# Reading a nanobody interface against a Hahella LuxR-type protein

A lone glutamate stands out on our target, an HTH luxR-type domain-containing protein from Hahella. It is the only acidic residue in a site built from helices, a short loop and the C-terminal tail. Our binder is a nanobody of 123 residues. Every structure and binding effect here is a computer prediction, not a measurement.

Target sequence: MVTKGNDLPTVYRSAPAEDDLLPSLARLSGVPISIREAQTIGLWLCGLSAKESSQVLGLSPRTVETYRENIKNKFSITNKIKFFDLLIRNKLHIPLVLMGGSYITEYQSNHQDQPLQATG

Starting nanobody: QVQLVESGGGLVQAGGSLRLSCAASGSISNAVLMGWYRQAPGKERELVAAITGGDIIAYADSVKGRFTISRDNAKNTVYLQMNSLKPEDTAVYYCNFNTREDDGGKSGIYSYWGKGTPVTVSS

The predicted pose of the binder on its target:
Amino acid sequence: MVTKGNDLPTVYRSAPAEDDLLPSLARLSGVPISIREAQTIGLWLCGLSAKESSQVLGLSPRTVETYRENIKNKFSITNKIKFFDLLIRNKLHIPLVLMGGSYITEYQSNHQDQPLQATG
Amino acid sequence: QVQLVESGGGLVQAGGSLRLSCAASGSISNAVLMGWYRQAPGKERELVAAITGGDIIAYADSVKGRFTISRDNAKNTVYLQMNSLKPEDTAVYYCNFNTREDDGGKSGIYSYWGKGTPVTVSS
């Protein structure tokens, strides 16, 4: 087992149905959804703040907030809870949470001395 | 610092059931993501089941309908009920907690792993 610090080794790349995720999101929203947007949704479903998500994605927290607003607009939903419920009813939360989880654990493997910042 | 102790693994015949437990040394109410991963010899580790701090639950396609993840915040424990086990489920199963912590002025999300519990499903 090869890890940095307390992490277990090897790649955490889950293989969700990635070929189906972006098309499925696009069918639900009616417009194209980028991989960056899907990553943002996944981290959001995992409960990360905009600041925490920005660190995982290499973005500013303001950029993540803009992504979140643009995503809600693409789905014609202004309420986070209703948006998450829409994803859950359509079973899209499963690949999205799996995607988000893999990015969190990969970030920790690469930044052992700098955990994600929770405050913002 | 959170320590995780898995239990409930072992040898079981195909079609049987096992219940894995992952007991945390501290409160799991701060967890953003908790889950079970597994790794078979020669394969990459895969996420099997996850539960978020908001109780959003996700399963890998290979275990849907057979496995159930749950948690008990009072006991600081996450469970994986594994039913209708198949030889393909043979792996070492690891629990993972990702928790918010204030570590002496360094707030952040910390990732913790158990040591793993082996599961062998015989035909």

Numbering runs sequentially along each chain and follows no antibody scheme. Each mutant is made from the parent, the best design so far, and compared with it.

## S107P

Before S107P goes on the order sheet, does it hurt predicted binding?

Result: Yes, predicted binding suffers, and the parent stays. Binder S107, in CDR3, only grazes target L116, Q117 and A118, and the proline mutant has no reliable pose. Proline restricts the backbone and removes its NH, which may matter even where contact is light.

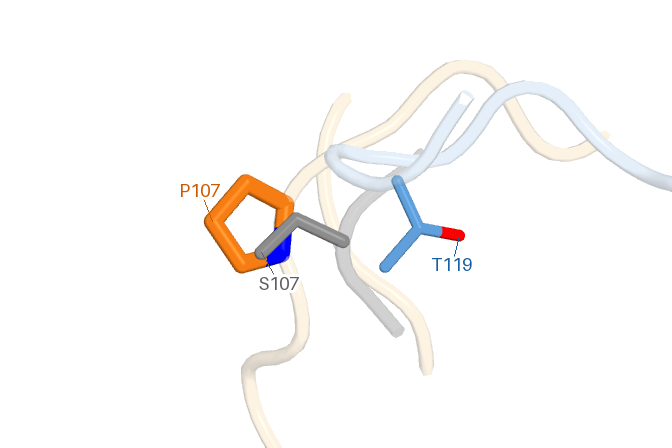
S107P near target T119, with the old side chain gray, the new one orange and target residues blue. Only one of the repeated predictions is pictured each time, with dashes for its possible hydrogen bonds; the text counts only contacts that most of the models share.

## R100L

True or false: with R100L, the nanobody is predicted to bind less well than the parent.

Result: True, it is expected to bind less well. Binder R100, in CDR3, forms a salt bridge with target E52, hydrogen-bonds to the G47 backbone and rests against A118. Leucine's side chain can make neither polar interaction, which probably explains why no convincing pose emerges.

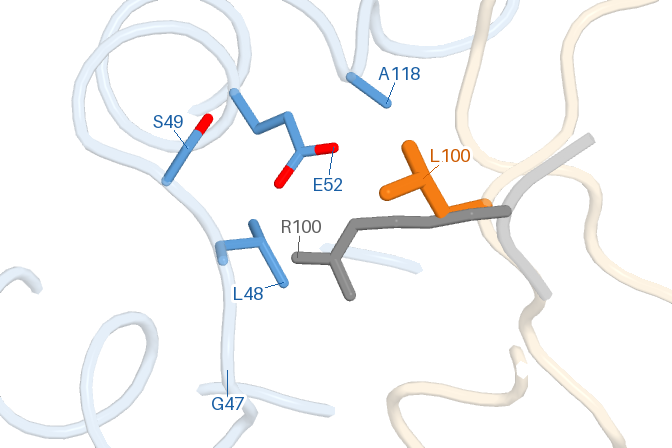
R100L overlaid on the parent's pose, with target G47, E52 and A118.

## A58L

Claim: the A58L mutant and the parent bind about equally in the model. True or false?

Result: False; predicted binding is far worse. Binder A58, in CDR2, sits against target I94 and V97, and the mutant cannot be placed with confidence. Leucine suits these hydrophobic neighbours chemically, so its bulk is the likely problem.

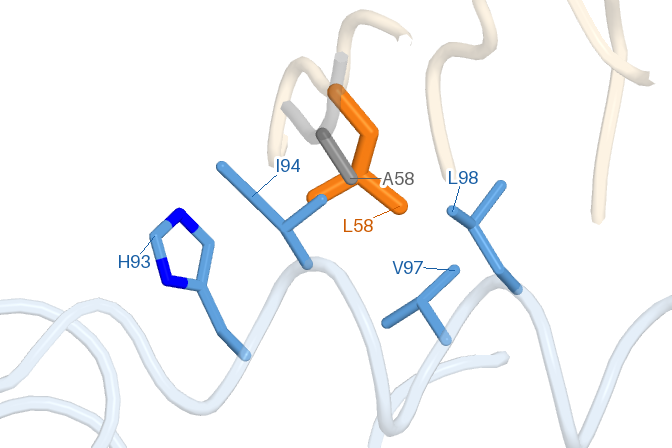
A58L beside target H93, I94, V97 and L98.

## L33T/A50S

In the model, does L33T/A50S tighten or loosen the complex?

Result: It loosens the modelled complex. Binder L33, in CDR1, leans on target C46, while binder A50 just brushes target V97. Both swaps bring hydroxyls toward nonpolar surface, a plausible reason the pose becomes uncertain, but we cannot blame either alone.

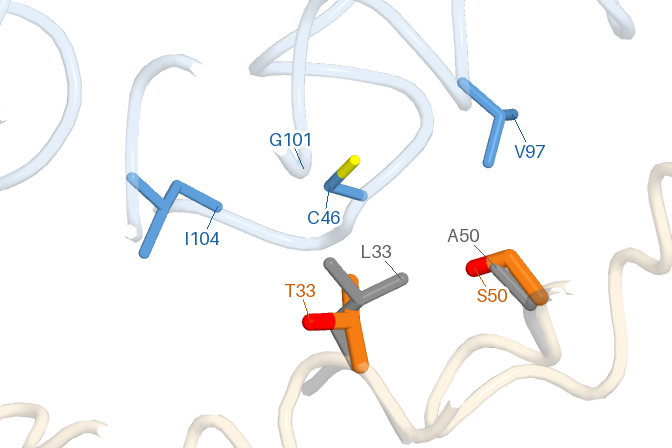
L33T/A50S with target C46, V97, G101 and I104.

## T52Q

Should T52Q be avoided?

Result: Yes, predicted binding drops. Binder T52, in CDR2, lies against target V97, whereas glutamine yields no dependable pose. Its longer, flexible side chain may fit poorly where compact threonine sits.

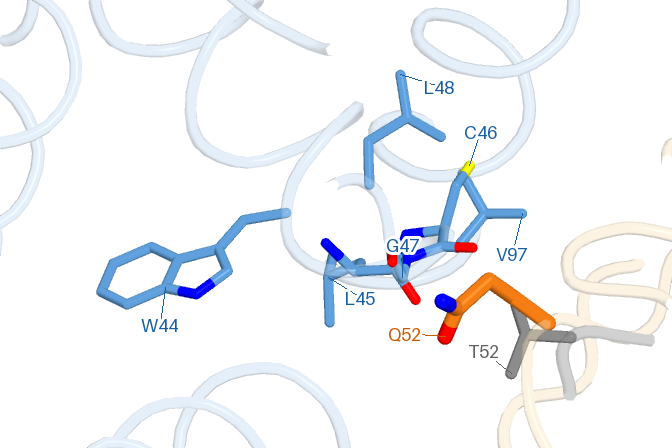
T52Q overlaid on the parent's pose, with target L45, C46 and V97.

## T52V/I57A

Before we order T52V/I57A, should we expect it to hurt binding?

Result: Yes, predicted binding suffers badly. In the parent, binder T52 touches target V97, and the backbone of binder I57 hydrogen-bonds to target H93. The mutant has no trustworthy pose. Valine keeps threonine's shape but lacks its hydroxyl, and alanine may support the loop less well than isoleucine. Either swap could be responsible.

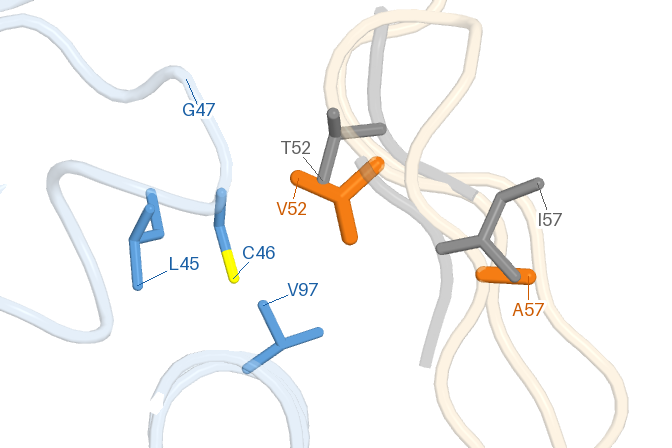
T52V/I57A with target L45, C46, G47 and V97.

## R100Y

True or false: R100Y weakens predicted binding relative to the parent.

Result: True, the mutant binds less well in the model. Its pose is uncertain. Tyrosine can donate a hydrogen bond, as binder R100 does to target G47, but it offers target E52 no positive charge. Polarity alone appears insufficient.

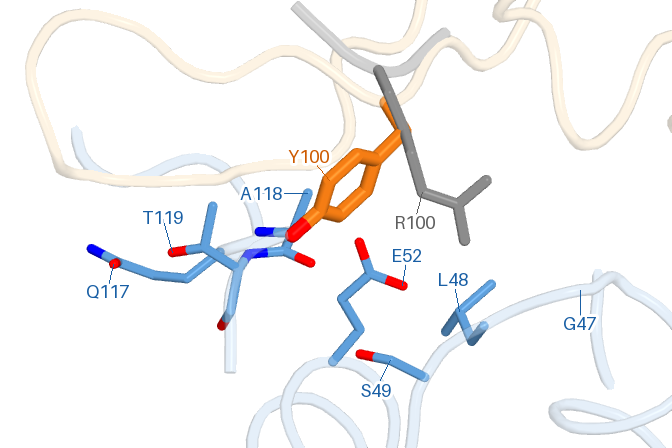
R100Y overlaid on the parent's pose, with target G47, E52 and A118.

## G108F/Y112S

Claim: G108F/Y112S leaves predicted binding about where it is. True or false?

Result: False; the mutant is predicted to bind better and becomes the parent. In CDR3, binder G108 only skims target L116, Q117 and A118, whereas F108 settles against target P115. Binder position 112 makes no lasting contact as either tyrosine or serine. Aromatic rings often pair well with proline, which may explain the gain, but neither swap is tested alone.

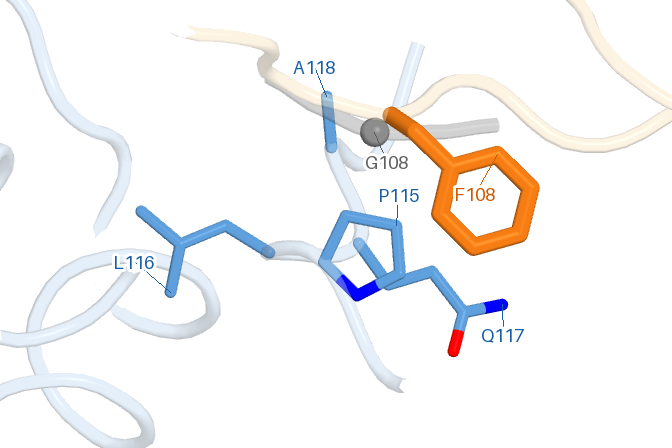
G108F beside target P115, L116, Q117 and A118.

## I56E

Does I56E tighten or loosen the computed complex?

Result: It greatly loosens the computed complex. In the new parent, binder I56 in CDR2 nestles against target F84 and I88. Glutamate gives no reliable pose, probably because burying a charge against this hydrophobic patch costs it favorable interactions with water.

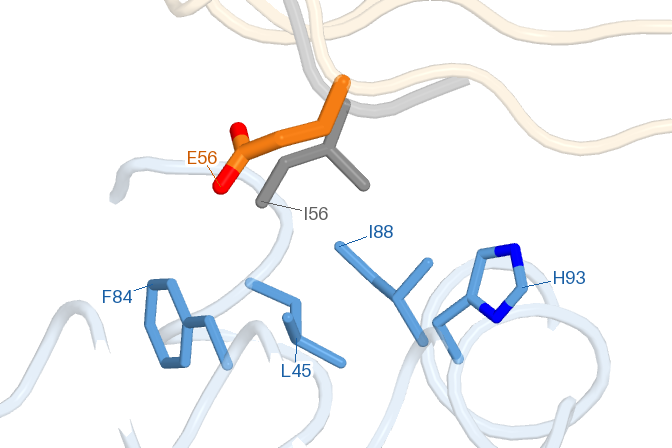
I56E overlaid on the parent's pose, with target F84, I88 and H93.

## A58V

Is A58V a swap to avoid?

Result: Yes, expected binding falls. Binder V58 still touches target I94 and V97, as alanine does, but neighbouring binder I57 loses its backbone hydrogen bond to target H93. The extra bulk may hold the backbone away. A swap can keep its own contacts and still cost one next door.

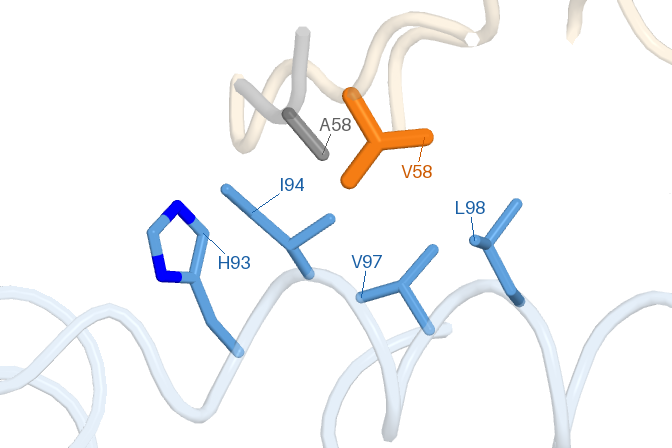
A58V beside target H93, I94, V97 and L98.

## T52I

Before T52I joins the order, does it harm binding in the model?

Result: Yes, modelled binding suffers greatly. Binder T52 rests on target C46 in this parent, and isoleucine leaves the pose unresolved. Taken with the glutamine and valine mutants, this suggests that the position favors a side chain that is both small and hydroxyl-bearing.

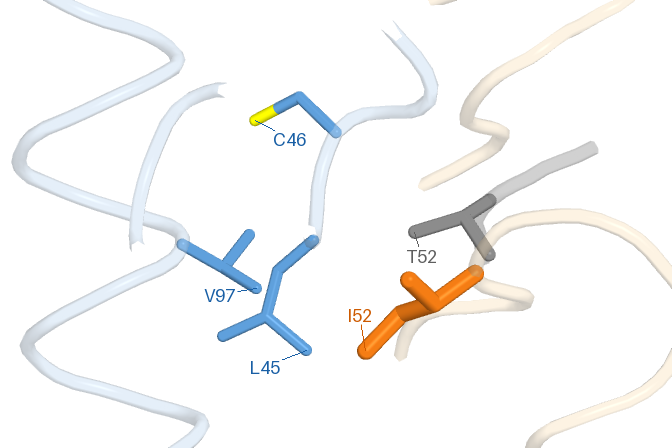
T52I with target L45, C46 and V97.

## I56R

True or false: with I56R, predicted binding falls short of the parent's.

Result: True, it is predicted to fall far short. Binder I56 covers target F84 and I88, while arginine finds no convincing placement. Both signs of charge fare badly here, so the patch seems to need a nonpolar partner.

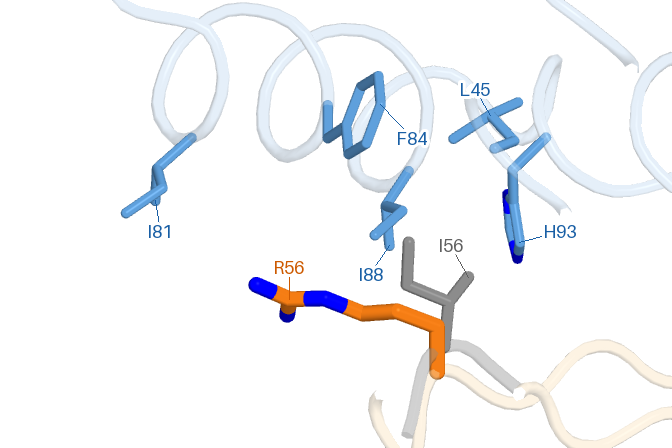
I56R overlaid on the parent's pose, with target F84, I88 and H93.

## A58R

Claim: A58R and the parent have about equal predicted affinity. True or false?

Result: False; the mutant's predicted affinity is far lower. Binder A58 presents just a methyl group to target I94 and V97. Arginine brings both bulk and charge to that apparently tight spot, and no dependable pose results.

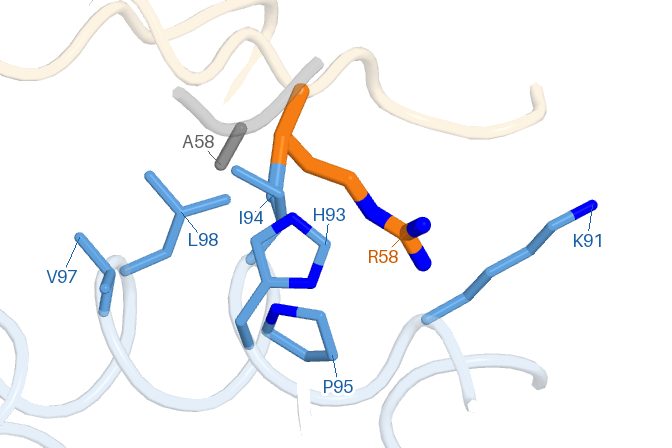
A58R with target K91, H93, I94, V97 and L98.

## R100I

In the model, does R100I tighten or loosen the complex?

Result: It loosens the modelled complex sharply. Isoleucine cannot reproduce the bonds from binder R100 to target E52 and G47, and the mutant cannot be confidently positioned. Every replacement so far removes arginine's long, positively charged reach, the likely common cause.

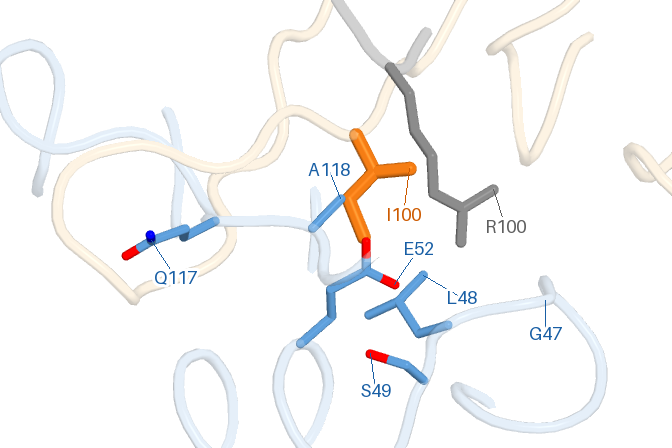
R100I overlaid on the parent's pose, with target G47, E52 and A118.

## I109L

Should we steer clear of I109L?

Result: No, it greatly boosts predicted binding, and this mutant becomes the parent. Like isoleucine, binder L109 in CDR3 lies against target E52 and L116 and shares a backbone-to-backbone hydrogen bond with L116. It adds contact with target L48 and gives up a backbone hydrogen bond to target Q108.

Elsewhere, binder Y37 gains a hydrogen bond to target T105, binder L47 meets target G101, and binder A58 reaches target L98. Leucine and isoleucine differ only in where they branch, so the new shape may let the whole nanobody seat more closely.

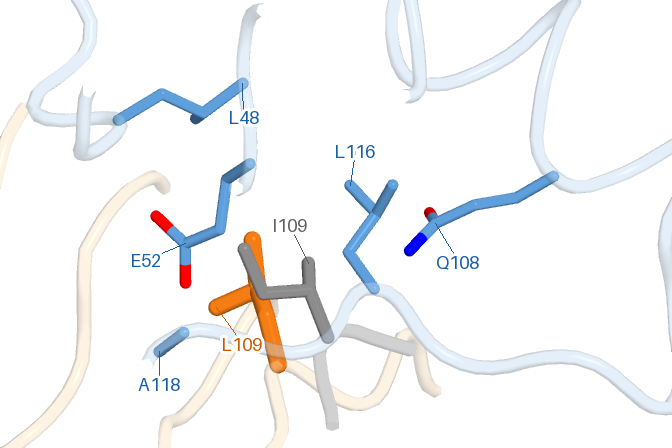
I109L with target L48, E52, Q108 and L116.

## Y59S

Before we write down Y59S for ordering, does it hurt predicted binding?

Result: No, it helps in the prediction and is carried forward. Binder position 59, in CDR2, only grazes target I94 and L98 with either side chain. The contacts do not explain this gain.

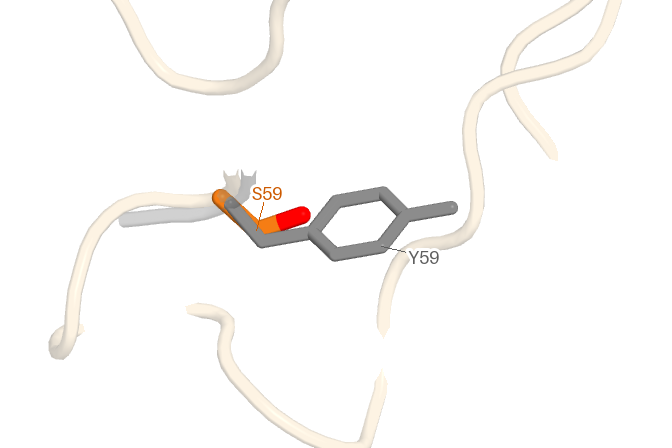
Y59S, with no target residue close enough to be drawn.

## What this target wants

The best design carries Y59S/G108F/I109L/Y112S. It is predicted to bind far better than the start, with a confidently modelled interface.

Final nanobody: QVQLVESGGGLVQAGGSLRLSCAASGSISNAVLMGWYRQAPGKERELVAAITGGDIIASADSVKGRFTISRDNAKNTVYLQMNSLKPEDTAVYYCNFNTREDDGGKSFLYSSWGKGTPVTVSS

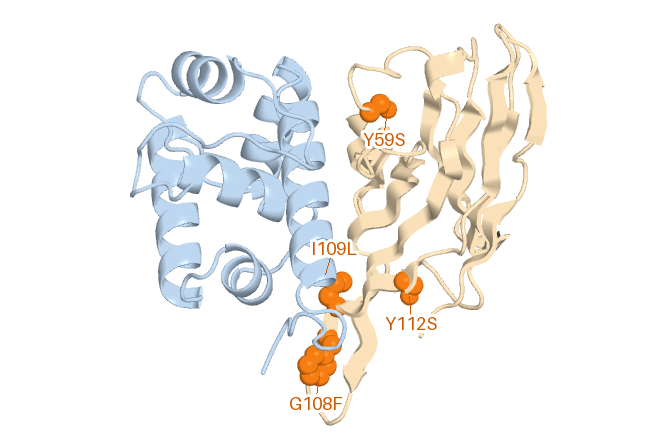
The final complex, with the target pale blue, the binder pale orange and side chains that differ from the start as orange spheres.

Around target E52, the predictions favor arginine at binder position 100, where it supplies a salt bridge and a hydrogen bond to target G47. They prefer leucine to isoleucine at binder position 109, against target E52 and L116. Along the tail, they favor binder F108, tested only together with S112, which joins binder Y110 on target P115. Binder S107 ends up sharing backbone hydrogen bonds with target A118 and T119.

On the helices, the predictions favor a hydrophobic binder I56 by target I88, a tiny binder A58 against target I94, V97 and L98, and binder L33 and T52 on target C46. The backbone of binder I57 holds target H93, and the nanobody's framework contributes through Y37, L47 and W113. Serine is preferred to tyrosine at binder position 59, for reasons that remain unclear.

On the binder, the predictions argue against charge at 56, added bulk at 58, proline at 107, the L33T/A50S pair, and giving up either the compact threonine at 52 or the arginine at 100.